# Designing an antibody Fv against a Nocardia phosphopantetheine-binding protein

Our target is a phosphopantetheine-binding protein, or possibly one domain of it, from an unclassified Nocardia. The site is a largely helical surface bordered by loops.

Here is the target sequence: MTATTTKVASYITSSFARDLVGTELPGDADLHAMGIVNSLGLVRLVSWVGQEFDIPVAELDFTPDQFHTVDRIVEFIRIHTDRRP

And here is the starting Fv: VH: DVQLQESGPSLVKPSQTLSLTCSVTGDSVLSSMYSWIRKFPGNRLEYMGYVYGKSFPEYNPSLKSRISITRDTSKNQYYLDLNSVTTEDTATYYCANDFTGYWGQGTLVTVSA VL: DIVLTQSPATLSVTPGNSVSLSCRASQSVDDDLHWYQQKSHESPRLLIKAASTRESGIPSRFSGSGSGTDFTLSINSVETEDFGMYFCQQLYTSPVTFGGGTKLEIK

Backbone model:
């Protein structure tokens, strides 16, 4: 598990699923289907990713499903931080 | 630091479109969840809707067919358009940053013939 | 829609006494419940975010507690500047909703 994966998973459990704090959240668990992240929660999660990883998320086009799992969020982060000047 | 200022007409006739502007200083209009909220006579607050970046506008279902919230990043402003107003739309209108909890000073809009 | 019911509607208090204001949600909002103060002719001012986190610059006599459906704003030793309206807001799910407010007035 990468440092990025750990950071994202910890934010999600502490912010949206405090009953899961201290348990490993599988990277392929669908956060929307599990009811962990709703529509306002998704806005907060996207905003946090933008701030924490210095990604201009408000300027990007993306789909909600890119943030439905920890694995997809980490891939989003990798793509947009590997392209920074 | 962050400041919001509402502007627009104080009097609108029934059936017209109410159009308001929020000017944002000290922060980018793209960087947060920016909303319109109104306060009716009698102190009832109604959250009208918000924009966040390119991917997230959302409107209160009670206003869904009449409301539009748009932004102009070059002017660092965002806008409320409320179509087909009636006297029931008379309220003080606020713009707000939902992440920080900062609101503008509000502008009273009266809908009257 | 999540209905936030604030009680009492009006609360009369002598300065120096302490009060508690209630906000009850029709379903759980976890801790995504926020308290605002609005004085006459002013815009609302955020006091407490996330049920219990006091905003910077808010006096320590204000405190918030609760989670899920039952929330309380406490004001210890009310001062004359505290009179006005108090609103709760849930930002847990759309549409965002507010309580009907509690008016805090001098006894």
């Amino acid at each position: 598990m990468t440092a990025t994966t750990t950071k994202v998973a910890s934010y999600i459990t502490s912010s949206f699923a405090r009953d899961l704090v201290g348990t490993e959240l599988p990277g392929d668990a669908d956060l929307h289907a599990m009811g962990i992240v709703n529509s306002l929660g998704l806005v907060r999660l996207v905003s946090w990713v933008g701030q924490e990883f210095d990604i201009p998320v408000a300027e990007l086009d993306f789909t909600p499903d890119q943030f439905h799992t920890v694995d997809r969020i980490v891939e989003f982060i990798r793509i947009h931080t590997d392209r920074r000047p | 630091d962050v400041q919001l200022q509402e502007s627009g007409p104080s009097l609108v006739k029934p059936s017209q479109t109410l159009s308001l502007t929020c000017s944002v200083t000290g922060d980018s209009v793209l960087s947060s969840m920016y909303s319109w909220i109104r306060k009716f006579p009698g102190n009832r607050l109604e959250y009208m809707g918000y924009v966040y970046g390119k991917s997230f506008p959302e409107y209160n279902p009670s206003l869904k067919s009449r409301i539009s919230i748009t932004r102009d990043t070059s002017k660092n402003q965002y806008y409320l358009d409320l179509n087909s107003v009636t006297t029931e739309d008379t309220a003080t209108y606020y713009c707000a940053n939902d992440f920080t909890g900062y609101w503008g000073q509000g502008t009273l809009v009266t809908v009257s013939a | 829609d999540i209905v936030l019911t604030q009680s009492p509607a009006t609360l009369s208090v002598t300065p120096g006494n302490s009060v508690s204001l209630s906000c009850r949600a029709s379903q759980s909002v976890d801790d995504d419940l926020h308290w605002y103060q609005q004085k006459s002719h002013e815009s609302p001012r955020l006091l407490i975010k996330a049920a219990s986190t006091r905003e910077s610059g808010i006096p320590s006599r204000f405190s918030g507690s609760g989670s899920g459906t039952d929330f309380t704003l406490s004001i210890n030793s009310v001062e004359t500047e505290d009179f006005g309206m108090y609103f709760c807001q849930q930002l847990y799910t759309s549409p965002v909703t507010f309580g009907g407010g509690t008016k805090l007035e001098i006894k």

Numbering runs sequentially along each chain, and antibody residues are always called heavy or light. The structures come from computer models, and every effect on binding is predicted from them rather than measured.

At the outset, heavy Tyr50, Tyr52 and Phe56 gather around target Val43, while heavy Phe99 rests on target Ser47. Light Asp31 and Asp32 form salt bridges with target Arg18 and Arg44, respectively. Each mutant is built from, and compared with, the best design so far.

1. Once heavy L30P + heavy Y52R + light D31N is introduced, the Fv becomes a far weaker binder in the prediction, with no reliable placement on the target. Previously, heavy Leu30 touched target Glu59, heavy Tyr52 covered target Val43 and Ser47, and light Asp31 paired with target Arg18. Putting a charge beside valine and removing a salt bridge could both hurt, but we cannot separate the effects.

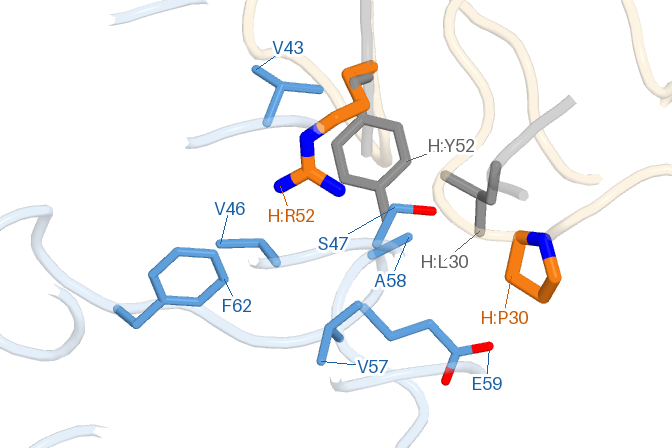
Heavy Y52R + L30P overlaid on the earlier pose near target Val43, Ser47 and Glu59, with old side chains gray, new ones orange and target residues blue. The close-ups each come from a single predicted structure, whose polar contacts are dashed; the text counts only contacts that most of the models share.

2. With heavy K54R + light L91M + light T93D, the Fv is expected to bind more tightly. Light Asp93 hydrogen-bonds to target Asn38, which threonine only grazed, and a carboxylate is a good partner for an amide. That may explain the gain, though no mutation is isolated. Meanwhile, heavy position 54 loses its hydrogen bonds to target Ala58 and Glu59, and light position 91 its bond to target Arg44. We carry all three forward.

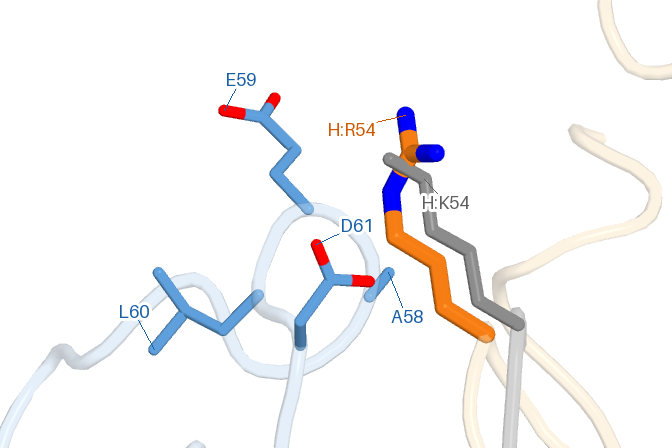
Heavy K54R beside target Ala58, Glu59, Leu60 and Asp61.

3. Once heavy F99L is in place, the modelled Fv binds more loosely. Phenylalanine lay against target Val43 and Ser47, whereas leucine finds no lasting contact. It probably lacks the reach and broad face of a ring, so phenylalanine stays.

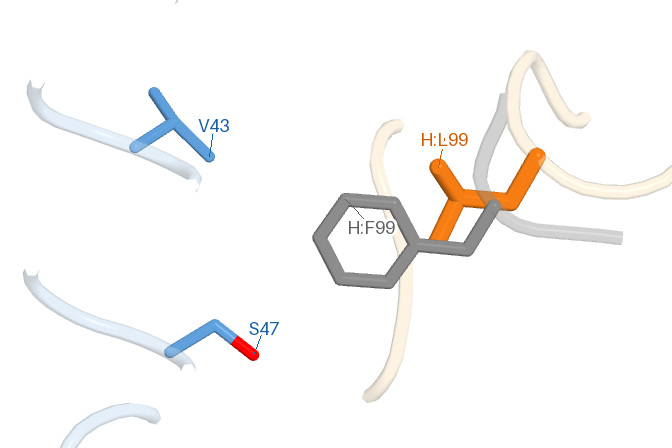
Heavy F99L beside target Val43 and Ser47.

4. Introducing heavy F56L makes the predicted binding neither tighter nor weaker. Leucine keeps the contacts with target Val43 and Phe62 and trades target Pro64 for Leu42 and Val46. This nonpolar patch seems content with either an aromatic or an aliphatic partner. Without a clear gain, we set the mutant aside.

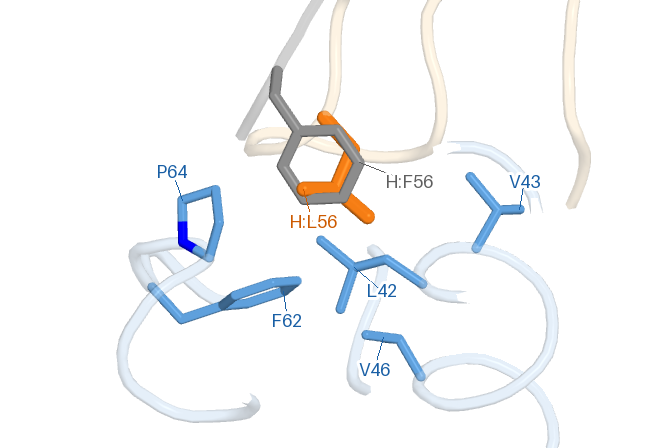
Heavy F56L among target Leu42, Val43, Val46, Phe62 and Pro64.

5. With heavy S55G + heavy F99V + light S94R, we expect much looser binding, and no convincing pose emerges. Glycine removes the heavy serine side chain that hydrogen-bonded to the backbone of target Phe62, and valine removes the ring over target Val43 and Ser47. Arginine adds bulk and charge near target Leu40. Any of these could contribute.

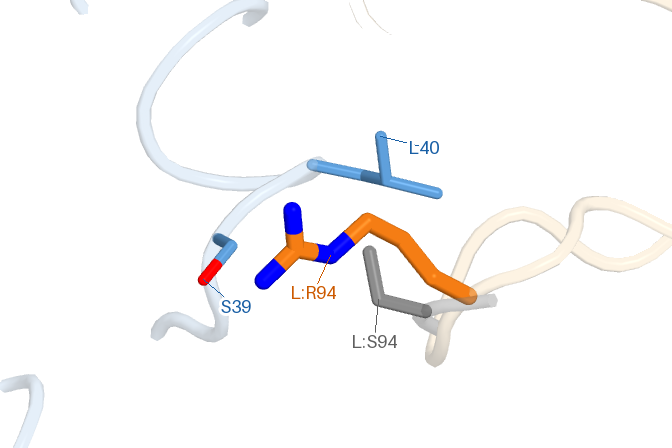
Light S94R beside target Ser39 and Leu40.

6. Once the Fv carries heavy Y52F + light Y92F + light D93T, it is predicted to hold the target far more loosely. Heavy Phe52 still covers target Val43 and Val46 but, lacking a hydroxyl, loses the hydrogen bond to the backbone of target Ser47. Both light positions keep their bonds to target Asn38. The missing hydroxyl is one suspect, and the loss of light Asp93 is another.

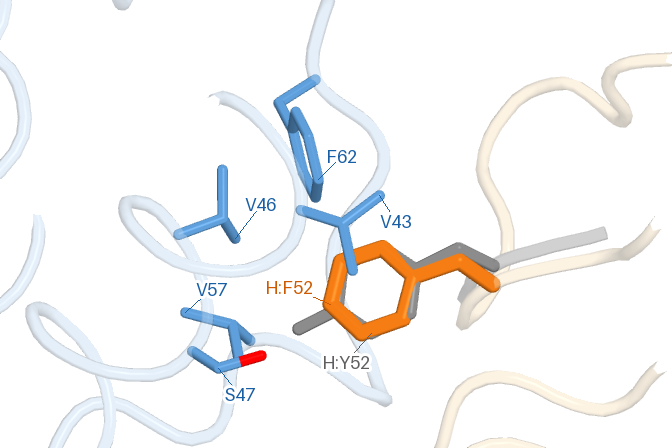
Heavy Y52F near target Val43, Val46 and Ser47.

7. Once heavy Y52W + R54K + E58K is introduced, the computed affinity falls sharply and the pose is uncertain. Tryptophan may be too bulky for tyrosine's place against target Val43 and Val46. Heavy Glu58 hydrogen-bonded to target Ser39, and lysine's side chain cannot replace it as an acceptor. Heavy Arg54 had only glancing contacts to lose.

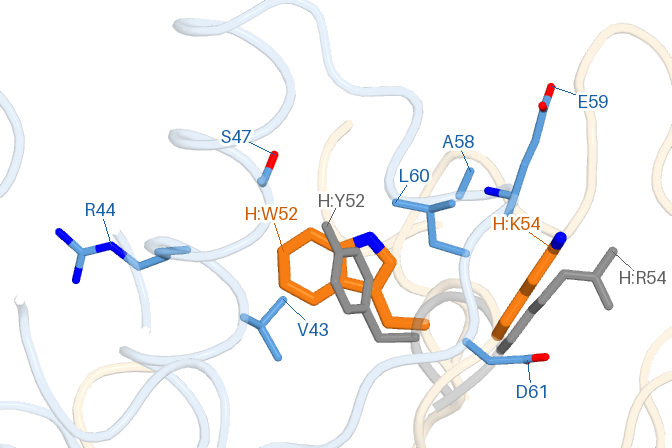
Heavy Y52W + R54K overlaid on the earlier pose near target Val43, Ser47 and Ala58 through Asp61.

8. With heavy Y50R, the Fv is expected to bind far less tightly, and it has no dependable pose. Tyrosine sat against target Leu40 and Val43. This is a lone mutation, so the position clearly matters, presumably because those hydrocarbon side chains offer nothing to offset burying a charge.

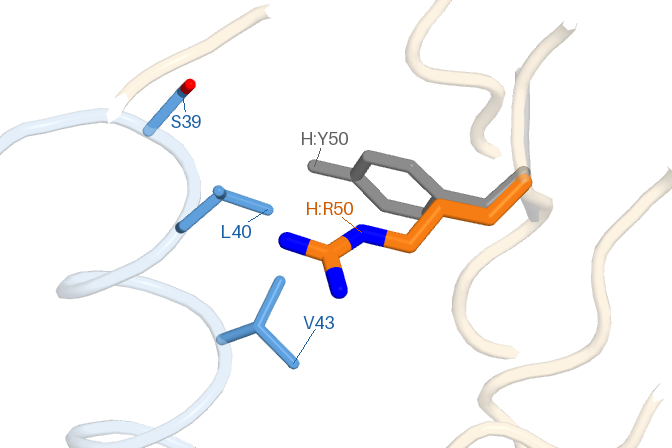
Heavy Y50R overlaid on the earlier pose beside target Ser39, Leu40 and Val43.

9. Once heavy Y52H is in place, the modelled Fv binds much more loosely and cannot be positioned with confidence. Histidine is aromatic, but smaller and more polar than tyrosine. It probably cannot both cover target Val43 and Val46 and reach the backbone of target Ser47.

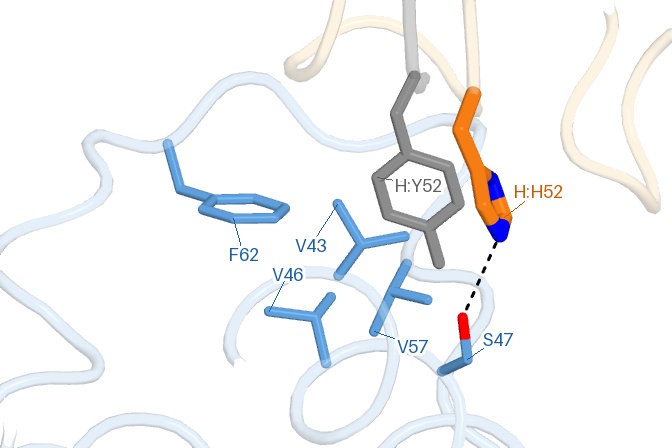
Heavy Y52H near target Val43, Val46 and Ser47.

10. Introducing heavy E58N + light Y92W + light D93N gives a far weaker predicted binder. Both light positions still bond to target Asn38, and light Trp92 even adds contact with target Phe16. However, the shorter heavy Asn58 loses the hydrogen bond to target Ser39. That loss, or the removal of two negative charges, may outweigh the added packing.

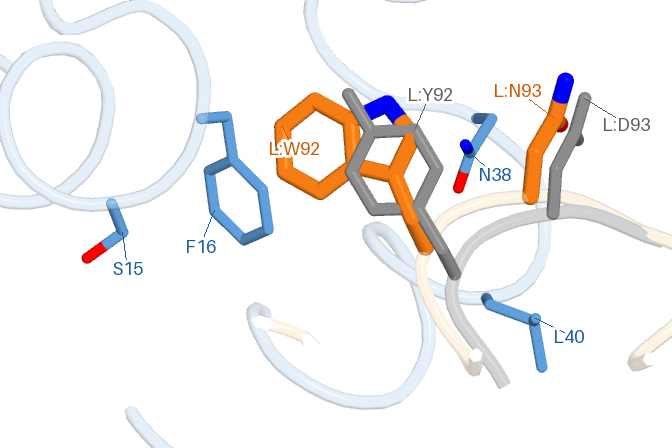
Light Y92W + D93N near target Phe16, Asn38 and Leu40.

11. With heavy L30T + heavy Y52F + light S94L, binding is expected to be much weaker. Heavy Thr30 keeps contact with target Ala58, heavy Phe52 extends to target Val57, and light Leu94 meets target Leu40. Yet hydrogen bonds to target Ser47, Ser39 and Asn38 are lost. Extra nonpolar contact appears a poor exchange for them.

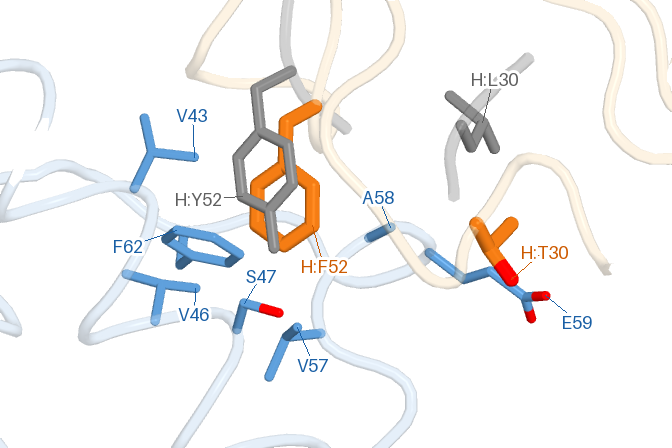
Heavy Y52F + L30T near target Val43, Ser47, Val57 and Ala58.

12. Once the Fv carries heavy Y50K + heavy F99K + light D93F, it is predicted to bind far more loosely, without a trustworthy pose. Two rings that touched target Val43 become charged chains, and the light side chain that bonded to target Asn38 becomes nonpolar. The chemistry looks mismatched at all three positions. Mutant 2 remains the best design so far.

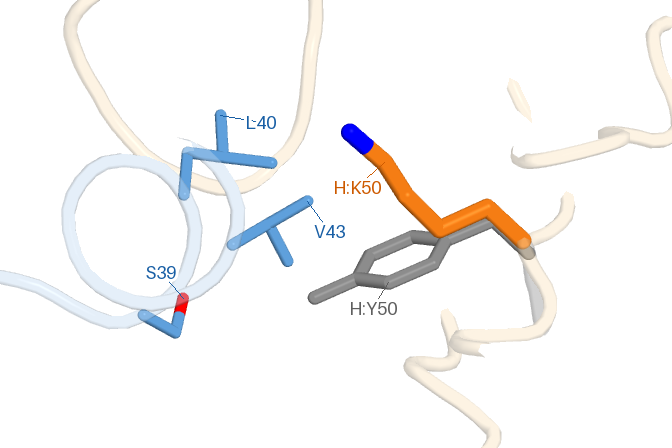
Heavy Y50K overlaid on the earlier pose beside target Ser39, Leu40 and Val43.

13. Once heavy F99W is introduced, the Fv becomes a tighter binder in the prediction. Tryptophan rests on target Ser47 but gives up target Val43. Elsewhere, heavy Ser55 gains a hydrogen bond to the backbone of target Leu60, and heavy Tyr52 loses contact with target Val46. A preference for a broad ring would fit the leucine result, though the contacts alone do not explain the gain. We keep the tryptophan.

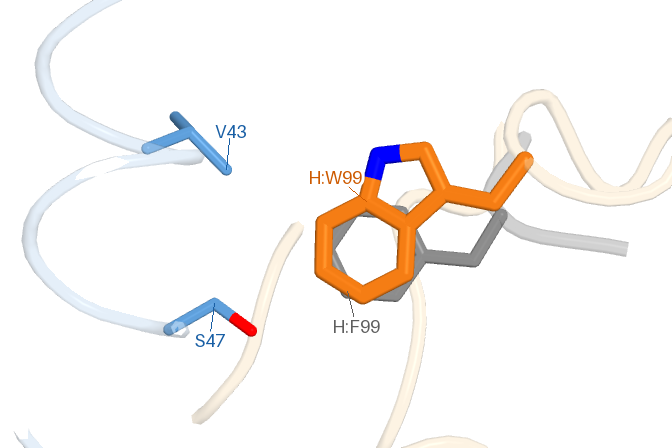
Heavy F99W beside target Val43 and Ser47.

14. With heavy F56L + heavy P57G + light E55M, the Fv is expected to bind more tightly. Heavy Leu56 touches target Leu42, Val43, Val46 and Phe62, just as phenylalanine did, and the other two positions make no lasting target contact before or after. Heavy Leu30, heavy Tyr52 and light Ser94 gain packing, while heavy Met33 leaves target Leu40 and light Ser94 loses a bond to target Ser39. Glycine may let the loop settle differently, but the cause is unresolved. All three mutations go forward.

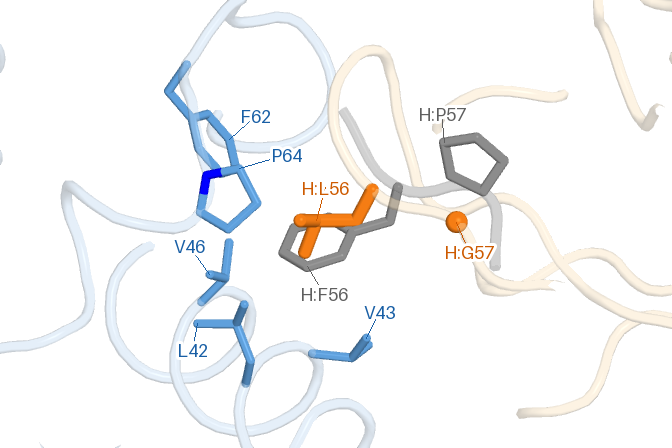
Heavy F56L + P57G near target Leu42, Val43, Val46 and Phe62.

15. Once heavy Y52N + heavy R54Y + light M91V is in place, the modelled Fv binds far more loosely and has no clear pose. Small, polar asparagine is unlikely to replace tyrosine against target Val43, Val46 and Ala58. Heavy Arg54 by now hydrogen-bonds to the backbone of target Ala58 and Glu59, so replacing it may also cost something. Light Met91 only brushed the target. We discard this mutant.

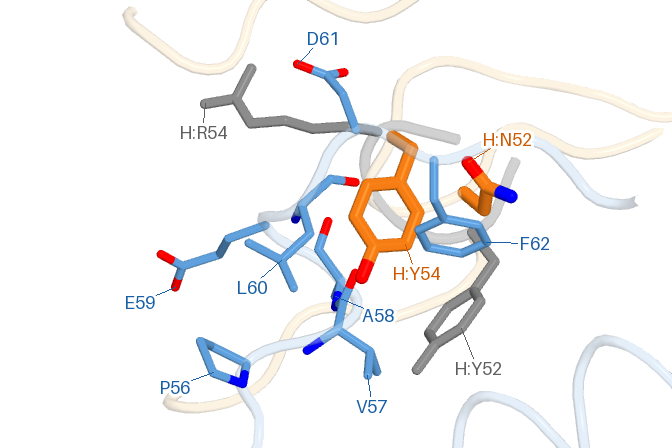
Heavy R54Y + Y52N overlaid on the earlier pose beside target Pro56 through Phe62.

The best design overall is mutant 14, which carries heavy K54R + F56L + P57G + F99W and light E55M + L91M + T93D. It is predicted to bind far more tightly than the starting Fv, through a confidently modelled interface.

Here is its sequence: VH: DVQLQESGPSLVKPSQTLSLTCSVTGDSVLSSMYSWIRKFPGNRLEYMGYVYGRSLGEYNPSLKSRISITRDTSKNQYYLDLNSVTTEDTATYYCANDWTGYWGQGTLVTVSA VL: DIVLTQSPATLSVTPGNSVSLSCRASQSVDDDLHWYQQKSHESPRLLIKAASTRMSGIPSRFSGSGSGTDFTLSINSVETEDFGMYFCQQMYDSPVTFGGGTKLEIK

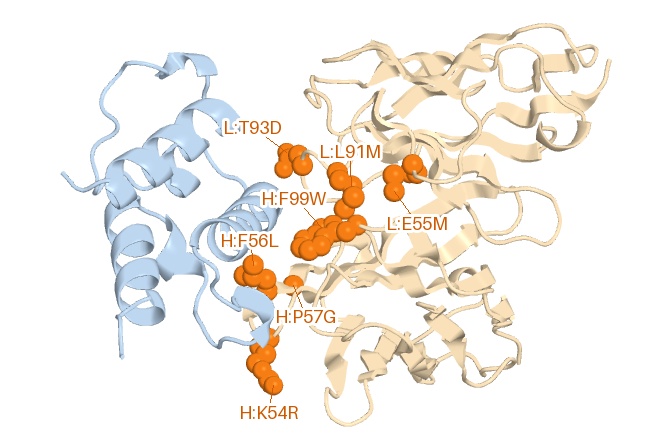
The final complex, with the target pale blue, the binder pale orange and the side chains that differ from the start as orange spheres.

So what does this target want? At the center, the predictions favor nonpolar cover for target Leu40, Leu42, Val43, Val46 and Phe62. That means tyrosines at heavy 50 and 52, and leucine or phenylalanine at heavy 56. Next to them, they favor a large ring at heavy 99 against target Ser47, with tryptophan the best of those tried.

Around the rim, the favored design supplies polar partners: heavy Arg54 and Ser55 for the target backbone between Ala58 and Phe62, heavy Glu58 for target Ser39, light Asp93 and the backbone of light Tyr92 for target Asn38, and light Asp32 for target Arg44. None of these is tested alone, so their individual worth is less certain.

The predictions argue against positive charge on the nonpolar patch, against replacing heavy Tyr52, against a smaller side chain at heavy 99, and against trading the rim's hydrogen bonds for extra packing.